Designing a nanobody against a TraR/DksA family regulator

The target was a TraR/DksA family transcriptional regulator from Myxococcota: MADKKNTTEASEDLDAFEYEEEAELTREDISRLREKLHAERESVKARIERHMAEAMADTDNLPDEMDIATRQSEQAYILRLADKEKKLLREIDHALGKFERGSYGVCEGTGDPIGLKRLELRPWTRYSIEYKEQLEREKGRHR

The starting nanobody, numbered sequentially and not by an antibody scheme, was: QVQLVESGGGLVQPGRSLRLSCAASGYSLADDFGAWYRQAPGKQRELVASIDDDGDTYYADSVKGRFTISRDNGKNTVYLQMNSLKPEDTAVYYCNVFLADYWGQGTQVTVSS

Modelled complex:
Amino acid sequence: MADKKNTTEASEDLDAFEYEEEAELTREDISRLREKLHAERESVKARIERHMAEAMADTDNLPDEMDIATRQSEQAYILRLADKEKKLLREIDHALGKFERGSYGVCEGTGDPIGLKRLELRPWTRYSIEYKEQLEREKGRHR
Amino acid sequence: QVQLVESGGGLVQPGRSLRLSCAASGYSLADDFGAWYRQAPGKQRELVASIDDDGDTYYADSVKGRFTISRDNGKNTVYLQMNSLKPEDTAVYYCNVFLADYWGQGTQVTVSS
């Protein structure tokens, strides 16, 4: 009797099939993009830490008010960069959560696939390019 | 695949204006930060201006008040309007998308009498 079915594995295969079909991503694509996102996460964290350290660095000999104002402007710019990098980090964490929920690669606006080419360039993206373009066109139509 | 194509560079006299364009194909600029960098010979590449996905802008102090970054999401294009050009603005100007970290090939701007 060689017909003992792997019912549990078949159920997991069905779930994997449905996920891959909804996102139109292979299992290998999903694994590779997840690794890419983890690597990007660590890179962004390191950039934030470096920018924060640069912004906090003391300069001992700034005897002139013009030098102080220039330093404060530079510090404000560096902190603005760090804020944008922190926003990116939140987007990366959101995308990593989608792997846990089985929704990675699915447009949050339409439920359609985002597309592999877009995800390889911007793996944290939430929306398909078509959805983003539709939103921009709809704004233009409200004249 | 993804291309960022800069245009609008050239040779101009001091005090004149140029408008740089960065047209993207295969990638939506609306989802990212558009940025212009420049690199003069023998110098490090420096950020000139950026515009984020919320429309917030940043300018280097050396160009503030003279340069304006903008974008047209319908044309998938980022612009840099450069007014009151000075010889020290001479550089290769590069378009960048910040979050995805992709770069154009650059366009030369030369300000000289």
């Amino acid at each position: 009797m060689a017909d003992k079915k792997n019912t549990t594995e078949a159920s997991e295969d069905l779930d994997a099939f449905e996920y891959e079909e909804e996102a139109e991503l292979t299992r290998e694509d999903i694994s590779r993009l997840r690794e890419k996102l983890h690597a990007e996460r660590e890179s962004v964290k390191a950039r934030i830490e470096r920018h924060m350290a640069e912004a906090m660095a003391d300069t001992d000999n700034l005897p002139d008010e013009m030098d102080i104002a220039t330093r404060q402007s530079e510090q404000a710019y560096i902190l603005r960069l760090a804020d944008k990098e922190k926003k990116l980090l939140r987007e990366i964490d959101h995308a990593l959560g989608k792997f846990e929920r089985g929704s990675y690669g699915v447009c949050e606006g339409t439920g359609d696939p985002i597309g592999l080419k877009r995800l390889e360039l911007r793996p944290w993206t939430r929306y398909s390019i078509e959805y983003k373009e539709q939103l921009e066109r709809e704004k233009g139509r409200h004249r | 695949q993804v291309q960022l194509v800069e245009s609008g560079g050239g040779l101009v006299q001091p005090g004149r204006s140029l408008r740089l364009s960065c047209a993207a194909s295969g990638y939506s600029l609306a989802d990212d930060f558009g940025a212009w960098y420049r690199q003069a010979p023998g110098k490090q590449r420096e950020l000139v201006a950026s515009i984020d996905d919320d429309g917030d802008t940043y300018y280097a102090d050396s160009v503030k008040g003279r340069f304006t970054i903008s974008r047209d999401n319908g044309k998938n294009t980022v612009y840099l309007q450069m007014n009151s050009l000075k010889p020290e603005d001479t550089a290769v100007y590069y378009c960048n998308v910040f979050l995805a970290d992709y770069w154009g090939q650059g366009t030369q701007v030369t300000v000289s009498s």

All the structures and binding effects described here came from computation, not from measurement.

The first round swapped Ala100→Gln in the nanobody's CDR3, and predicted binding suffered. Neither the starting design nor the variant settled into a reliable position on the target, so there were no contacts to explain why a longer, polar side chain did worse than a methyl group. The starting design remained the template, the best design so far and the one on which the next swap was made.

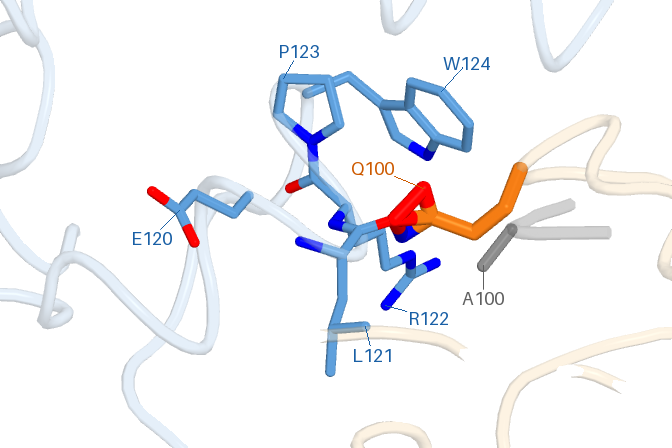
The Ala100→Gln swap near target residues Glu120 to Trp124, with the old side chain in gray, the new one in orange and the target's residues in blue. Throughout, dashed lines are the polar contacts of just the one model drawn; the text goes by what most predictions agree on, which may be fewer bonds.

Against the template, Asp56→Gly in CDR2 likely tied on predicted binding. This swap removed a negative charge and gave the backbone more freedom, but the placement of the nanobody stayed uncertain, and the tie had no structural explanation. Asp56 was kept.

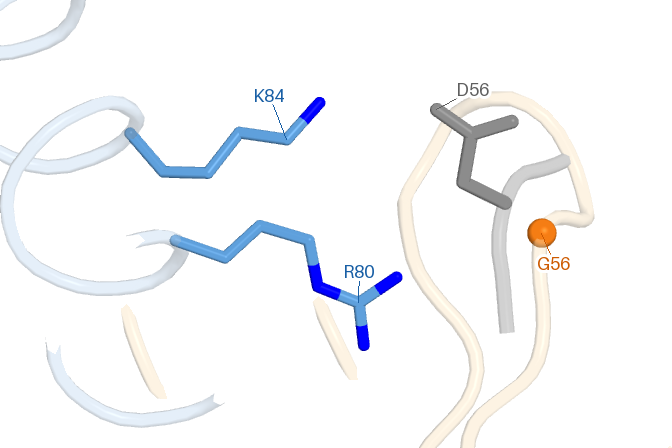
The Asp56→Gly swap, shown with target Arg80 and Lys84.

In round three, modelled binding for the CDR1 variant Asp32→Asn seemed weaker than for the template. Asparagine has nearly the shape of aspartate without the charge, so the charge may have been useful. With no trustworthy complex for either design, however, no partner could be assigned to it. The swap was dropped.

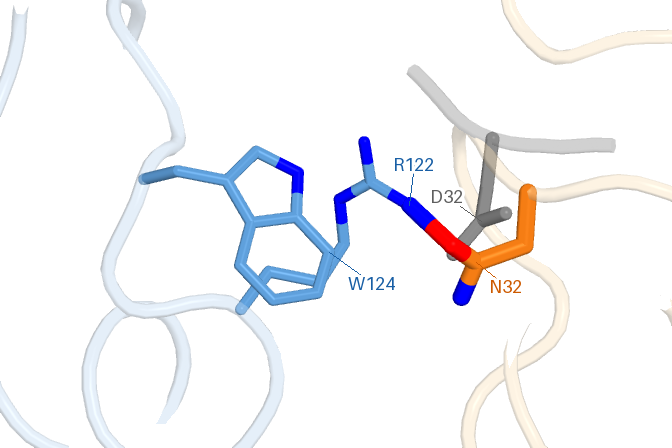
The Asp32→Asn swap, shown with target Arg122 and Trp124.

Next came Phe98→Trp in CDR3, a predicted regression from the template. The side chain stayed aromatic and grew by a second ring. The binding mode was unresolved before and after, leaving it open whether the extra bulk was to blame, and Phe98 stayed.

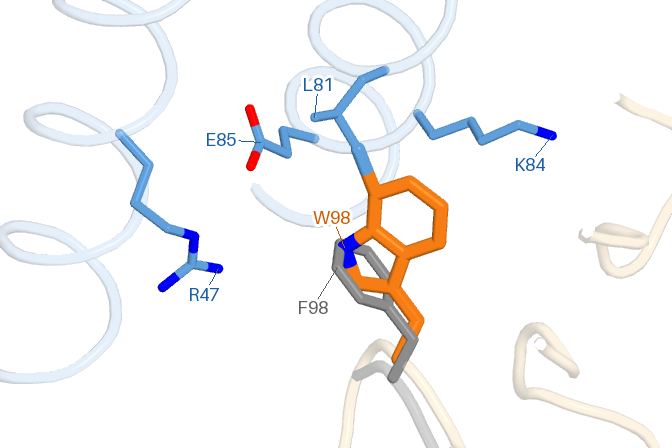
The Phe98→Trp swap, shown with target Arg47, Leu81, Lys84 and Glu85.

When Asp31→Gln in CDR1 was computed against the template, the outcome was negative for binding. As at position 32, a neutral amide had replaced an acid, which suggested that negative charge on this loop was worth having. No dependable contacts were available in either design to support that reading. The template was still the starting sequence.

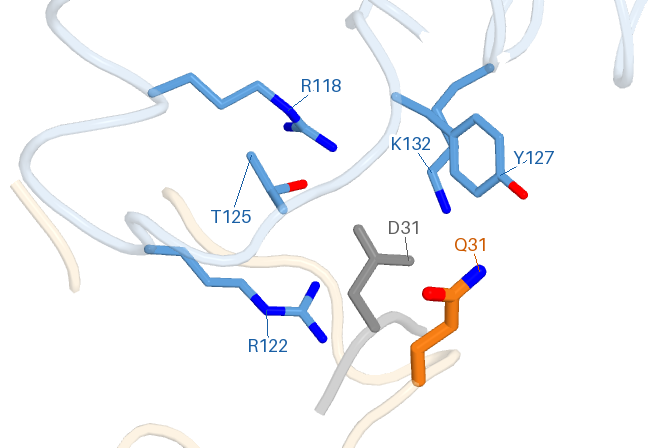
The Asp31→Gln swap, shown with target Arg118, Arg122, Tyr127 and Lys132.

With Ser28→Trp in CDR1, in round six, predicted binding improved greatly. For the first time the nanobody took up a well-defined position, with Trp28 lying against Ile129, Lys132, Glu133 and Glu136 on a target helix. Although most of those residues are charged, the methylene groups of lysine and glutamate can join an isoleucine to make a fairly greasy surface. A broad indole can cover such a surface where serine cannot, and it probably gave the loop an anchor. The Trp28 design became the template.

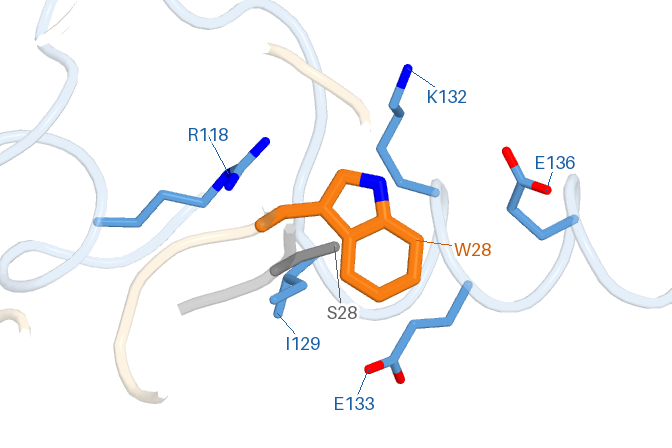
The Ser28→Trp swap, shown with target Ile129, Lys132, Glu133 and Glu136.

Against this new template, a repeat of Ala100→Gln in CDR3 likely lost on predicted binding, and by a wide margin. Ala100 had only grazed target Leu121 and Trp124, yet with glutamine there the complex as a whole became uncertain again. A light contact need not mean spare room, and the longer side chain may have kept CDR3 from seating. Alanine was retained.

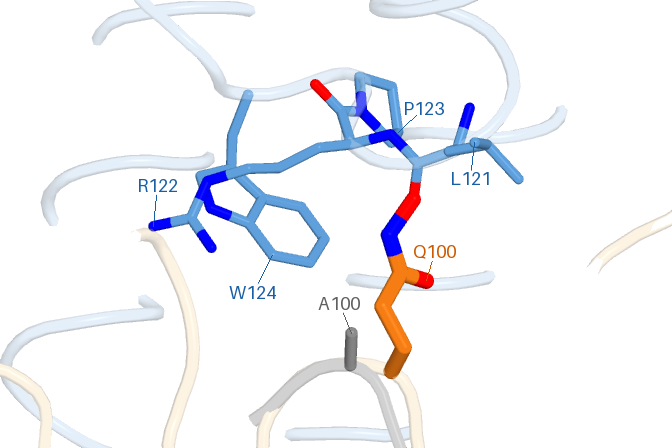
The Ala100→Gln swap, shown with target Leu121, Arg122, Pro123 and Trp124.

Modelled binding for round eight's variant, Gly26→Ser in CDR1, seemed stronger than for the template. Both residues merely brushed target Leu121, so the contacts did not account for the gain. Serine restricts the backbone more than glycine does and might have steadied the loop carrying Trp28, though that was only an inference. Ser26 joined Trp28 in the template.

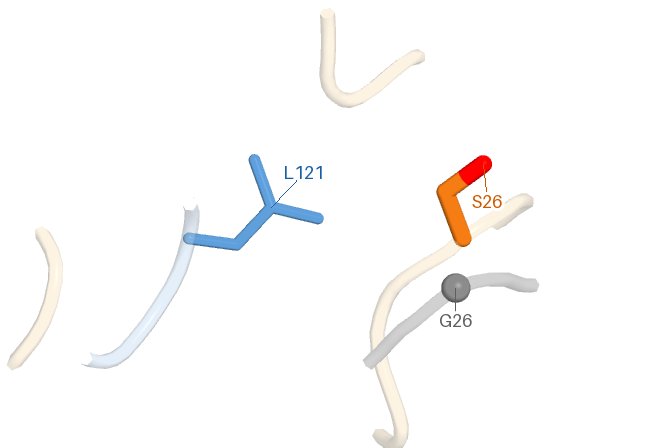
The Gly26→Ser swap, shown with target Leu121.

Round nine brought Ser50→Lys in CDR2, a large predicted step back from the template. Ser50 had made a hydrogen bond to target Tyr77, whereas the lysine made only glancing contact with Tyr77 and Leu81. Elsewhere, the nanobody's Phe33 lost its packing against target Leu81, and its framework Asp61 lost a hydrogen bond to target Thr70. A long, charged side chain in place of a short hydroxyl probably pushed this face of the nanobody away from the helix. The template kept Ser50.

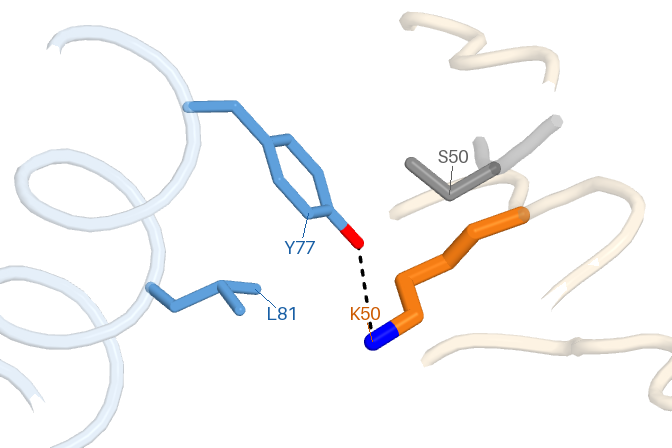
The Ser50→Lys swap, shown with target Tyr77 and Leu81.

The paired CDR1 swaps Ser26→Gly and Trp28→Thr were then computed against the template, and the outcome was strongly negative for binding. The nanobody no longer had a convincing placement, so neither the slight touch on target Leu121 nor the packing on the helix around Ile129 could be traced. Returning to glycine presumably gave up the gain of round eight, but the round-six design had docked clearly with Gly26 and differed from this variant only at position 28. That pointed to threonine, probably too small to stand in for a ring, as the cause of the lost placement. Neither swap was carried forward.

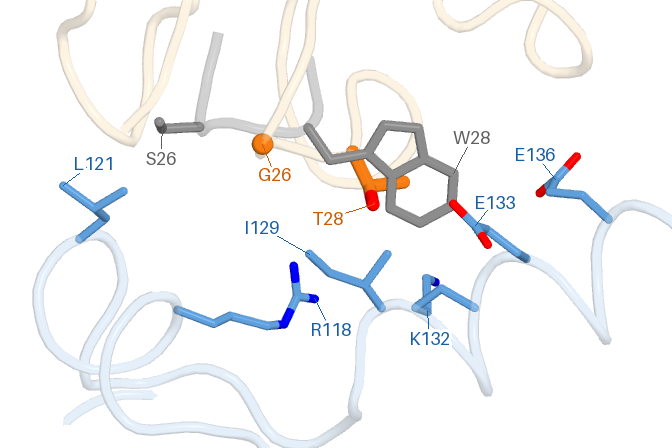
The Ser26→Gly and Trp28→Thr swaps, shown with target Leu121, Ile129, Lys132, Glu133 and Glu136.

As for Tyr58→Leu in CDR2, predicted binding suffered badly. Tyr58 had rested against target Tyr77. Leucine kept that contact and also reached target Arg80, while the nanobody's Ala100 settled onto target Trp124. However, the hydrogen bonds from Ser50 to target Tyr77 and from Asp61 to target Thr70 disappeared, as did the salt bridge from Asp54 to target Lys84. The flat ring may have held CDR2 in register with the helix in a way that branched leucine could not, and the added packing evidently did not compensate. Tyr58 stayed in the template.

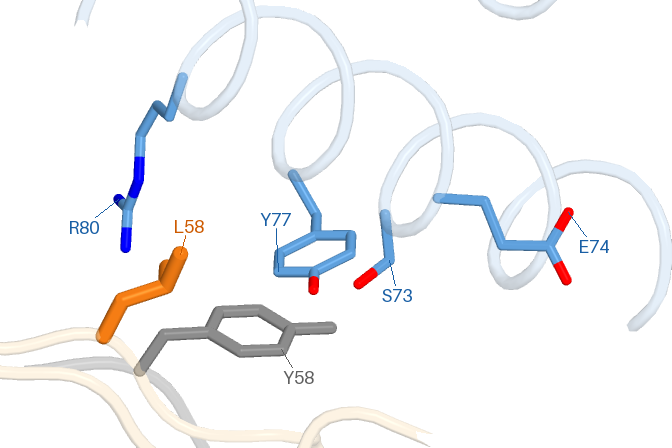
The Tyr58→Leu swap, shown with target Ser73, Glu74, Tyr77 and Arg80.

Set against the template in round twelve, Phe98→Gln in CDR3 likely drew level on predicted binding. Phe98 had laid its ring against target His51, Leu81 and Glu85, with a backbone hydrogen bond to Arg47. Glutamine exchanged these for a hydrogen bond to target Tyr77, and the neighbouring Leu99 came off target Leu88. In return, the nanobody's Asp31 gained a salt bridge to target Arg122, and Ser50 and Ala100 packed against target Tyr77 and Trp124, respectively. The gains and losses appeared to cancel, and the template kept Phe98.

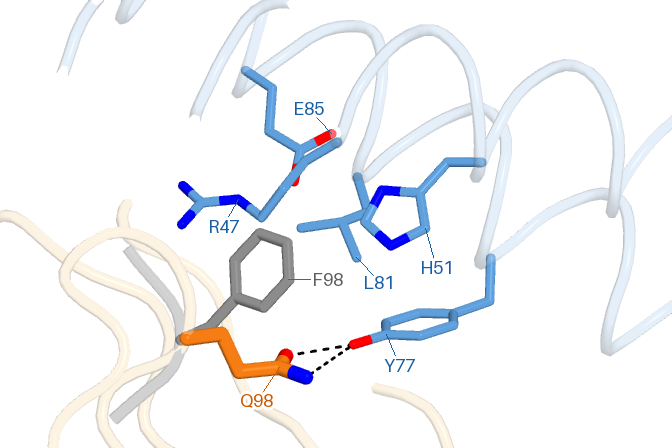
The Phe98→Gln swap, shown with target Arg47, His51, Tyr77, Leu81 and Glu85.

For the variant combining Trp28→Tyr and Phe33→Val, both in CDR1, computed binding strength seemed higher than for the template. Tyr28 still covered target Ile129, Lys132 and Glu133 but no longer reached Glu136. Phe33 had leaned on target Leu81 and Lys84, while Val33 just skimmed Tyr77. Both positions thus gave up contact, so the contacts alone did not explain the improvement. The smaller side chains may have let the rest of the interface seat more comfortably, but neither swap was tried alone and neither could take the credit. Both entered the template, alongside Ser26.

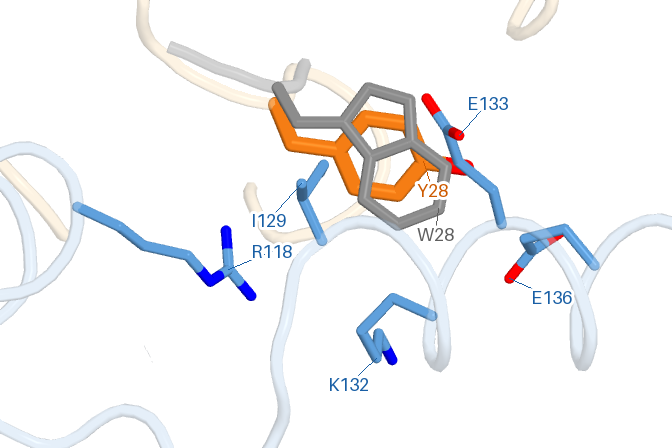
The Trp28→Tyr swap, shown with target Ile129, Lys132, Glu133 and Glu136.

Round fourteen returned to Ala100→Gln in CDR3, a steep predicted regression from the updated template. Where alanine had lightly touched target Leu121 and Trp124, glutamine now hydrogen-bonded to the Leu121 backbone and packed against Trp124, and the nanobody's Asp53 gained a salt bridge to target Lys87. Meanwhile Tyr28 lost its contact with target Glu133, and framework Asn73 lost its hydrogen bond to target Glu136. Making room for glutamine may have shifted the nanobody at the expense of its hold on that helix. The swap had now done worse on three different templates, and Ala100 remained.

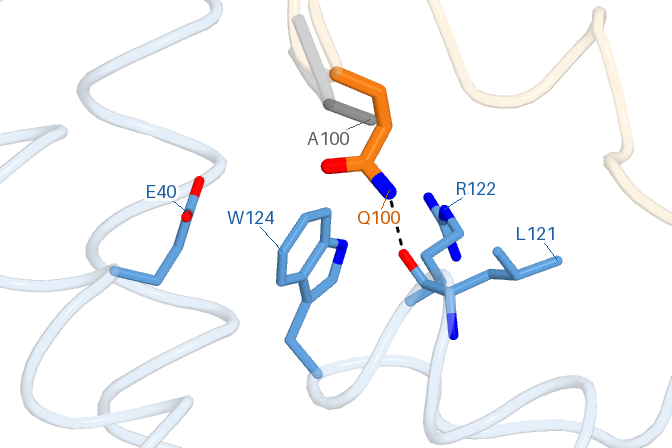
The Ala100→Gln swap, shown with target Glu40, Leu121, Arg122 and Trp124.

Computed against the template, Ala30→Ser in CDR1 came out negative for binding. Neither residue kept up any contact with the target, and the one change elsewhere was added packing of the nanobody's Ser50 against target Tyr77, so the contacts left the loss unexplained. An effect of the new hydroxyl on the shape of the loop was one possibility. The swap was not kept.

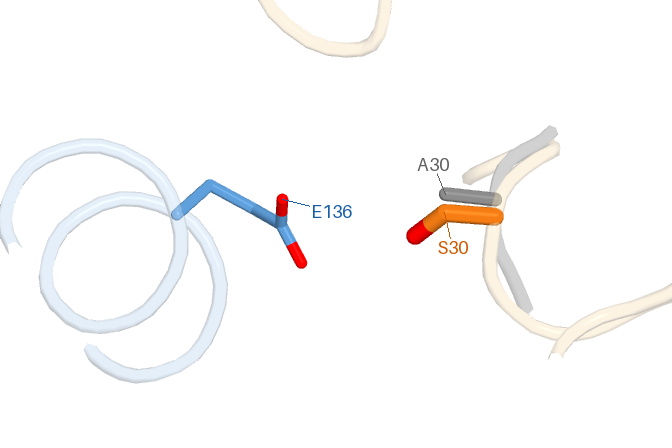
The Ala30→Ser swap, shown with target Glu136.

The best design overall came from round thirteen. It differed from the start by Gly26→Ser, Ser28→Tyr and Phe33→Val, had a confidently modelled interface, and was predicted to bind far better than the starting nanobody.

Its sequence was: QVQLVESGGGLVQPGRSLRLSCAASSYYLADDVGAWYRQAPGKQRELVASIDDDGDTYYADSVKGRFTISRDNGKNTVYLQMNSLKPEDTAVYYCNVFLADYWGQGTQVTVSS

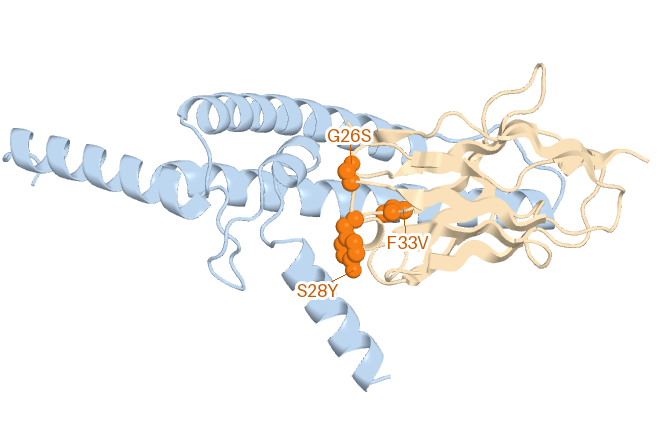
The whole final complex, with the target in pale blue, the nanobody in pale orange and the side chains that differ from the start as orange spheres.

What the predictions favored most clearly was an aromatic ring at nanobody position 28, laid across target Ile129, Lys132 and Glu133. Tryptophan and tyrosine both served, whereas designs with serine or threonine there had no defined binding mode. Nearby in the best design, the nanobody's Val2, Tyr27 and Tyr102 gathered around target Leu121, and Asn73 hydrogen-bonded to target Glu136. Serine was preferred to glycine at position 26, and valine at 33 was favored in company with Tyr28.

The favored design also met the target's basic residues with acids: Asp31 paired with target Arg118, Arg122 and Lys132, and Asp52, Asp53 and Asp54 surrounded target Lys84. Target Tyr77 was best served by a small hydroxyl at position 50 and an aromatic ring at 58, with framework Leu47 alongside and Asp61 holding target Thr70. In CDR3, Phe98 and Leu99 made backbone hydrogen bonds to target Arg47 and packed along the helix from Leu81 to Leu88, although glutamine at 98 did about as well on an earlier template.

The predictions argued most strongly against glutamine at 100, lysine at 50, leucine at 58 and the loss of the ring at 28. They also disfavored serine at 30 and, in the poorly defined starting complex, tryptophan at 98 and neutral amides at 31 or 32. Above all, they favored side chains that left the whole interface seated over those that gained a local contact while loosening others.